Target, a beta/gamma crystallin from Pseudonocardiaceae: MKSSFRSVVRGVAISSALGAALVLGQAGIAQAATPGVFKLCSGGNFDSFATFTERGGFSTFVVRRGTCQSFKYGGNHAERVDIKVANSDRYIGSLSYDGRVGANVRTVNGPSFYTF

Starting design, a 94-residue minibinder: QSKIASLTIEVGDKTFSVPIDFDNIDESQVKKIVEVFAVKDKEASVEDGNAMYSKKKKTLMIQLDEGKRLLIKQKSDNPNEFELKLLDGSFDYQ

Here is the predicted structure of the unmutated complex.
Amino acid sequence: MKSSFRSVVRGVAISSALGAALVLGQAGIAQAATPGVFKLCSGGNFDSFATFTERGGFSTFVVRRGTCQSFKYGGNHAERVDIKVANSDRYIGSLSYDGRVGANVRTVNGPSFYTF
Amino acid sequence: QSKIASLTIEVGDKTFSVPIDFDNIDESQVKKIVEVFAVKDKEASVEDGNAMYSKKKKTLMIQLDEGKRLLIKQKSDNPNEFELKLLDGSFDYQ
Repeated sequence: MKSSFRSVVRGVAISSALGAALVLGQAGIAQAATPGVFKLCSGGNFDSFATFTERGGFSTFVVRRGTCQSFKYGGNHAERVDIKVANSDRYIGSLSYDGRVGANVRTVNGPSFYTF
Repeated sequence: QSKIASLTIEVGDKTFSVPIDFDNIDESQVKKIVEVFAVKDKEASVEDGNAMYSKKKKTLMIQLDEGKRLLIKQKSDNPNEFELKLLDGSFDYQ
């Protein structure tokens, strides 16, 4: 039953399956971190920013919800980066950023974040 | 709540004002600052996302093309006065 139902669903979307297969095959393009680049995506219902505590406490500018921004922050060692909610300055968490490797970060509702 | 200050730049006999909200710096503010600075220095342009700021220090740093940085610091004794410096180097951390 379940296998047959999945096959029927696949067959029902023949025209949409071509579009759906193309969308599914390309929807989550995995993107490795780029050396010298800190990428922050605000994926929740809030704007976010990151503070580089070892760079005099300087921060990224605000990344509006639903957008991503890349910041060319090079470096030669791992450093602490704090991820925060923009309006409240609420601390979400920290990561180790090494400018020789780069990092991609996405915030989500919780609030929380993950690297990708 | 209104912590918006105005950076004023004179180019010839024209005056340009750019609002700066250090509590809420975003990409559109950075781009607007660079556009006004490019009127003053026609060679200037900005790389997307190459800025850092400090609310505490009232300081904004913008990476321009050709390895230059624009530093904008609000003066502590007058919120509409700014120190502007054009510096060599990048945001690379050593």

The site centred on the target's aromatic residues F52, F58, F61 and Y73. The binder's third strand ran across them, with M52 nestled among F52, F58 and Y73. Around this patch, binder D26, E47 and K55 formed salt bridges with target R64, K72 and D89, respectively. All structures and outcomes here were computed, not measured.

## Step 1: N24K

The predicted binding verdict for N24K was a worsening. This binder loop position only grazed target V62 and R64 as asparagine, and V62 and N87 as lysine. Nearby, however, binder D26 stopped resting against target R64, so the cost may have been indirect.

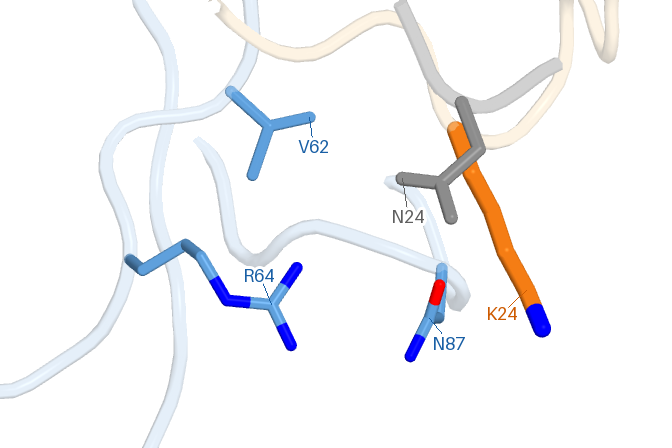
N24K, with the old side chain gray, the new one orange, and target V62, R64 and N87 blue. The close-ups each come from a single predicted structure, whose polar contacts are dashed; the description keeps to bonds found in a majority of the models.

## Step 2: A51V

With A51V, the binder was expected to bind about as strongly, and the replacement was not kept. This third-strand position retained its backbone hydrogen bond to target Y73, but both it and binder I25 lost their packing against target F61. Extra hydrophobic bulk thus bought no extra contact.

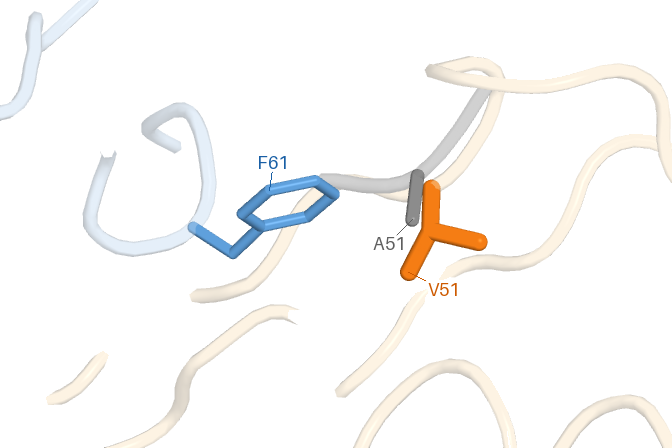
A51V beside target F61.

## Step 3: M52W

Relative to the best design so far, M52W made the modelled interaction weaker. Tryptophan kept methionine's target partners, F52, F58, S59 and Y73, and added R55. Yet binder K57 and M61 came away from target F58, and binder I25 from target F61. The large ring probably made room at its neighbours' expense.

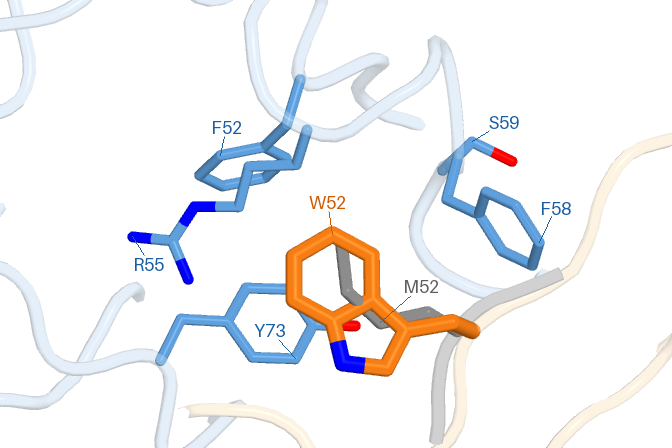
M52W with target F52, R55, F58, S59 and Y73.

## Step 4: E47D, K57M, Y93K

Together, E47D, K57M and Y93K left the complex's predicted stability about unchanged and were not kept. In the binder's loops, D47 preserved the salt bridge to target K72, while M57 still lay against target F58 but lost the hydrogen bond to G56. K93 gave up tyrosine's packing against target E54, R55, H77 and E79 and its backbone bonds to G74 and N76. New contacts in the shifted pose, including binder N24 with target N87, may have compensated.

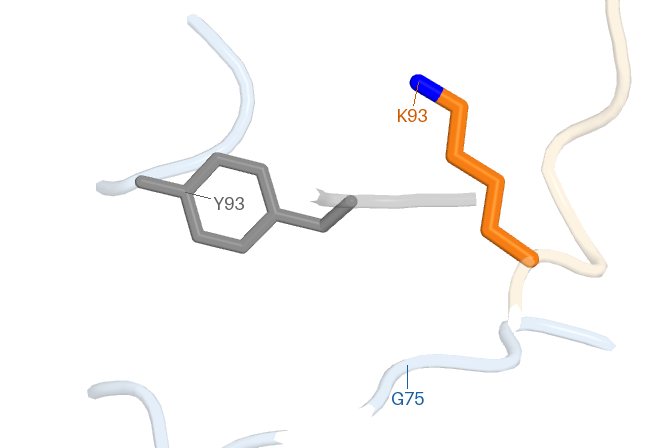
Y93K near target G75, with the old binder overlaid on the new pose.

## Step 5: D48L

For D48L, computed binding held steady, and the starting design stayed. This binder loop residue went from skimming target S70 to skimming F61 as the pose moved. Leucine apparently found little surface to bury.

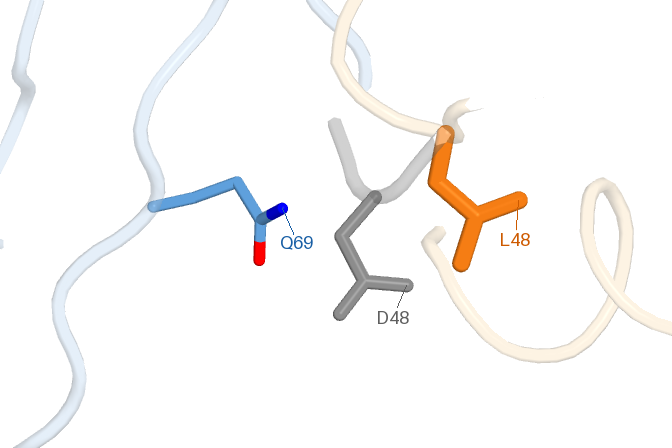
D48L with target Q69.

## Step 6: N50Y

A binder carrying N50Y was predicted to bind less strongly. On the third strand, asparagine had hydrogen-bonded to the backbone of target K72, whereas tyrosine merely leaned on that residue. The pose moved, costing binder D26 and K57 their packing against target R64 and F58. A small polar side chain seemed better suited to this exposed backbone.

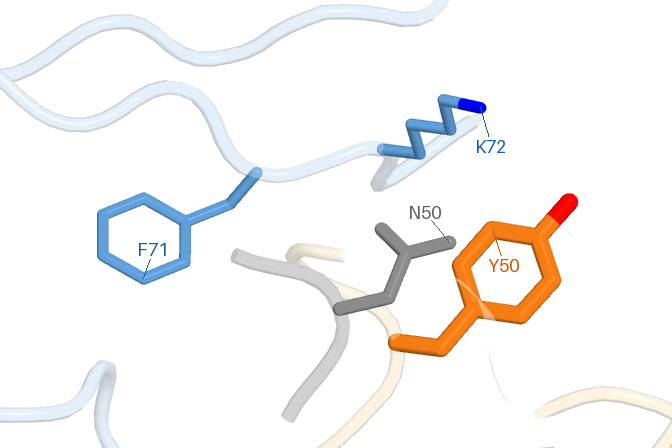
N50Y beside target F71 and K72.

## Step 7: M52F, S54L, M61I

Compared with the best design so far, M52F, S54L and M61I weakened the predicted interaction. The binder's new phenylalanine kept target F58 and Y73 but lost target F52 and S59. Binder L54 still met target F58, while I61, on the binder's fourth strand, no longer did. Flexible methionines may have fitted these rings better, though no replacement was isolated and the pose changed.

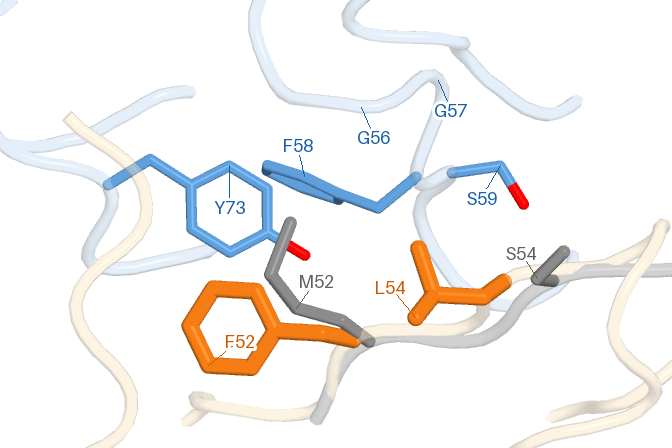
M52F and S54L with target G56, G57, F58, S59 and Y73, the old binder overlaid on the new pose.

## Step 8: N24K, V30L, Y93S

N24K, V30L and Y93S greatly destabilized the modelled complex. The binder could not be placed reliably, so its new contacts were unknown. Its first-helix V30 had only brushed target F61, whereas its Y93 had made extensive contact. N24K had already been unfavourable alone, but the larger loss could not be assigned to one replacement.

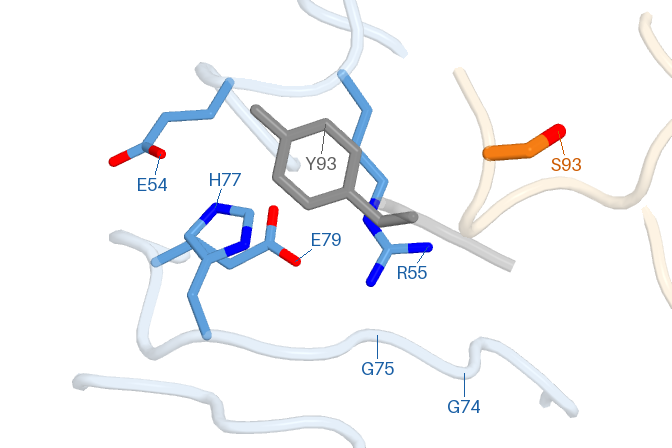
Y93S with target E54, R55, G74, G75, H77 and E79.

## Step 9: N24H, S54Q, K57I

The computed verdict on N24H, S54Q and K57I was much worse binding. No trustworthy pose emerged. Binder S54 and K57 had both flanked target F58, so longer glutamine and branched isoleucine may have fitted poorly there.

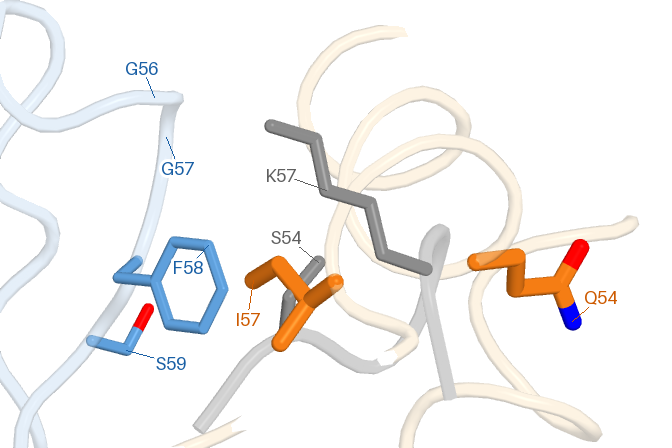
K57I and S54Q overlaid on the earlier pose, with target G56, G57, F58 and S59.

## Step 10: D26N, D48G, M61Y

Given D26N, D48G and M61Y, the binder was expected to bind far less strongly. Its position became uncertain, leaving only chemical clues. D26N removed the charge paired with target R64, D48G could have loosened a loop, and M61Y added bulk where methionine had met target F58.

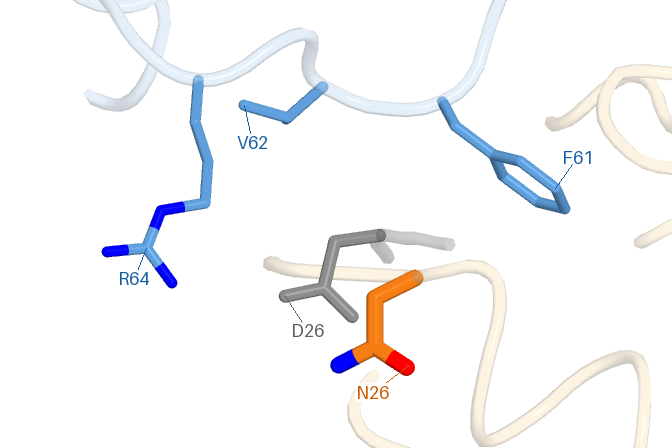
D26N with target F61, V62 and R64.

## Step 11: A51L, M52T, F91D

Against the best design so far, A51L, M52T and F91D made the predicted interaction far weaker. There was no dependable pose to inspect. Threonine was plausibly too short to span the target's aromatic cluster, and aspartate put a charge where binder F91 had rested on target Y73.

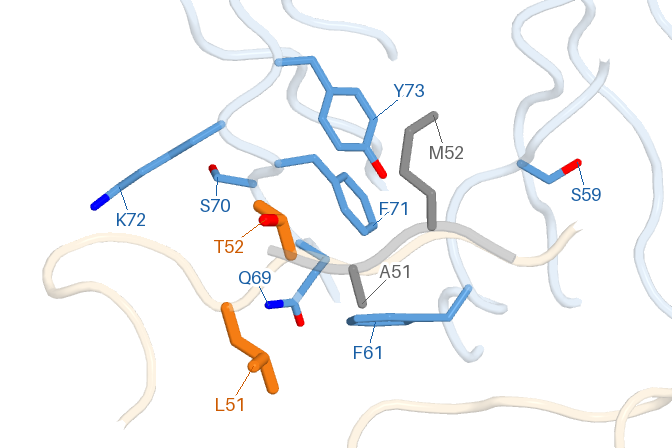
M52T and A51L overlaid on the earlier pose, with target residues including S59, F61, F71 and Y73.

## Step 12: E47N, K57H, F91K

The combination of E47N, K57H and F91K sharply destabilized the computed complex. The binder's placement was again unresolved. Removing the acidic partner of target K72 while adding a lysine near target Y73 may have made the local charge unfavourable.

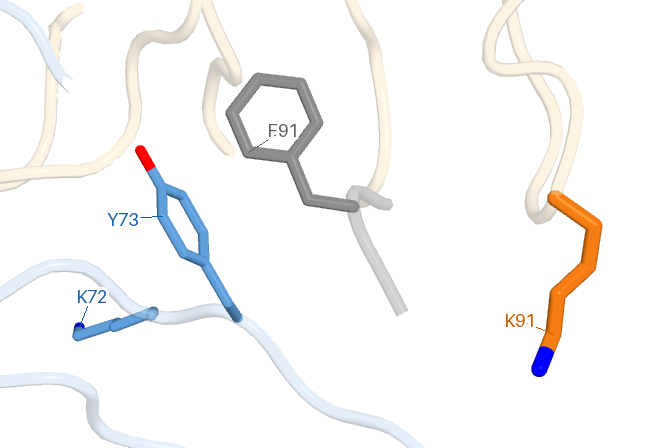
F91K overlaid on the earlier pose, with target K72 and Y73.

## Step 13: G49S, D92E, Y93D

With G49S, D92E and Y93D, predicted binding improved, and all three loop replacements were carried forward. In a shifted pose, binder S49 only grazed target F61. Binder E92 stayed against target G74 without aspartate's hydrogen bond, and D93 made no lasting contact. These mostly diminished contacts did not explain the gain.

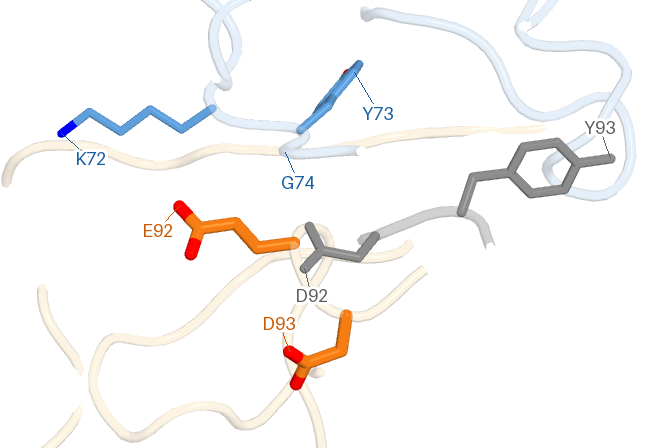
Y93D and D92E with target K72, Y73 and G74, the old binder overlaid on the new pose.

## Step 14: E27G, N50S, M61L

After E27G, N50S and M61L, the binder was predicted to bind about as strongly as the step 13 design, which stayed in place. Binder S50 preserved the hydrogen bond to the target's K72 backbone and also touched target Y73, while L61 maintained contact with target F58. In the binder's first helix, G27 gave up glutamate's packing against target F61 and its hydrogen bond to Q69. Gains and losses may have cancelled.

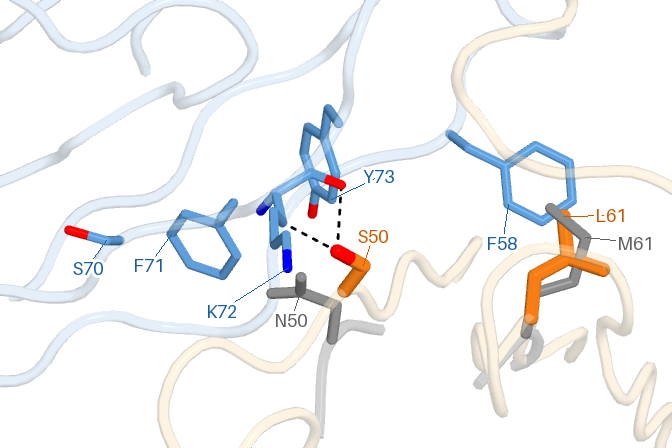
N50S and M61L with target F58, S70, F71, K72 and Y73.

## Step 15: I25Q, N50D, K55L

Relative to the best design so far, I25Q, N50D and K55L left the modelled interaction much weaker. Binder D50 still bonded to the target's K72 backbone, but the pose moved. In the binder's loops, Q25 lost the backbone pairing with target V62, L55 could not form the salt bridge to target D89, and D26 lost its bridge to target R64. Losing these polar anchors together probably mattered.

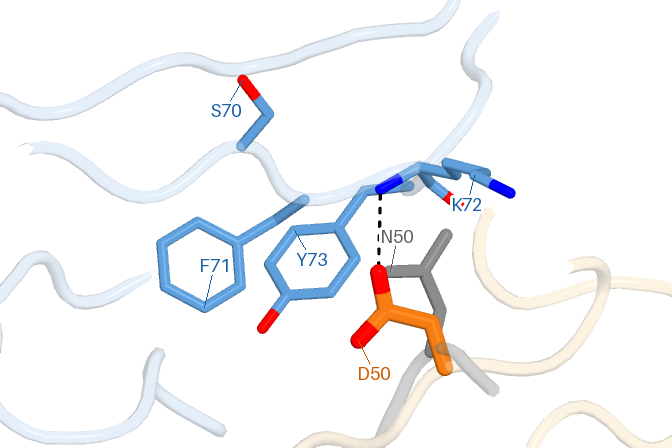
N50D with target S70, F71, K72 and Y73, the old binder overlaid on the new pose.

## Step 16: Y53R

Y53R greatly stabilized the predicted complex and was carried forward. On the binder's third strand, tyrosine had lain across target S59, T60 and F61. Arginine kept the backbone pairing with S59 and added hydrogen bonds to that residue and the T60 backbone. Elsewhere, binder A51 regained target F61, binder E27 settled against target Q69, and the binder's N24 backbone bonded to target R64. A long, flexible hydrogen-bond donor apparently suited this polar stretch better than a ring.

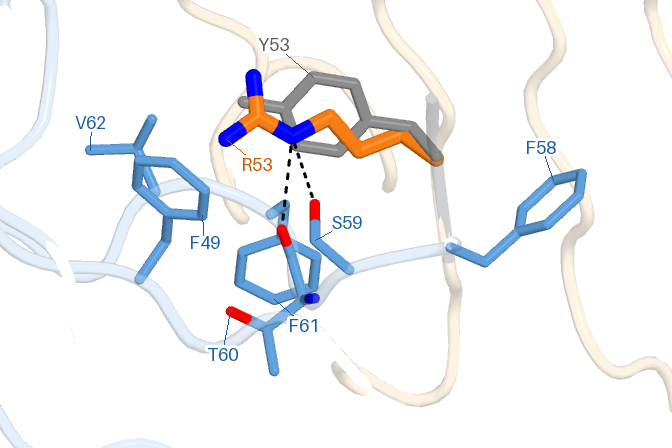
Y53R with target F49, F58, S59, T60, F61 and V62.

## Step 17: E27R, S54G, F91W

The prediction for E27R, S54G and F91W was a large drop in binding. Binder R27 lost glutamate's hold on target F61 and Q69, G54 scarcely reached target F58, and W91 lay against target R55 instead of Y73. The binder's loop at positions 24 to 26 also lost contacts with target V62 and R64, suggesting damage spread across the interface.

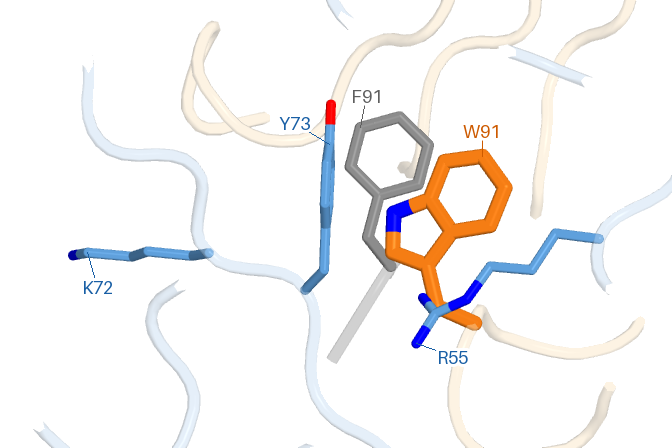
F91W with target R55, K72 and Y73.

## The final design and its lessons

The best design overall came from step 16. It carried G49S, Y53R, D92E and Y93D, and was predicted to bind far better than the start, with a confidently modelled interface.

Final sequence: QSKIASLTIEVGDKTFSVPIDFDNIDESQVKKIVEVFAVKDKEASVEDSNAMRSKKKKTLMIQLDEGKRLLIKQKSDNPNEFELKLLDGSFEDQ

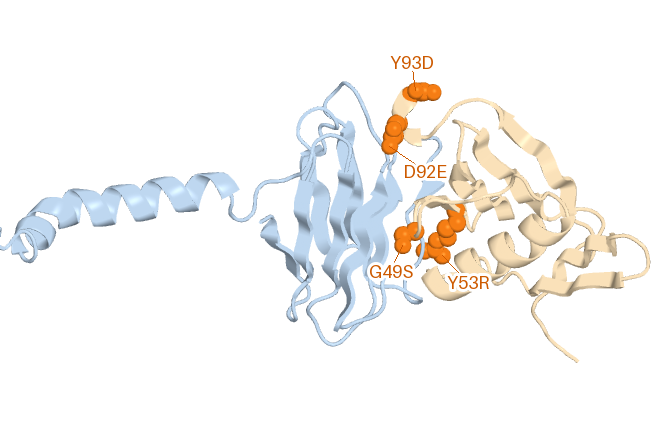
The final complex, with the target pale blue, the binder pale orange, and side chains that differ from the start as orange spheres.

The predictions favoured an interface carried by the binder's third strand. It worked best with a small hydrogen-bonding residue at 50 for the target's K72 backbone, a compact one at 51, and flexible methionine at 52 among the target's aromatic rings. Arginine at 53, bonding to target S59 and T60, was the only single replacement to bring a gain.

Around that strand, the models favoured surrounding target F58 with binder S54, K57, T59 and methionine, or perhaps leucine, at 61. They also favoured keeping binder I25 paired with the target's V62 backbone, an acid at 26 for target R64, a base at 55 for target D89, and phenylalanine at 91 against target Y73. These preferences were less certain because they came from combined replacements. Tyrosine at binder position 93 appeared dispensable.

The predictions argued against large rings at binder positions 50 and 52, lysine at 24, and combinations that stripped away the salt bridges around the aromatic patch.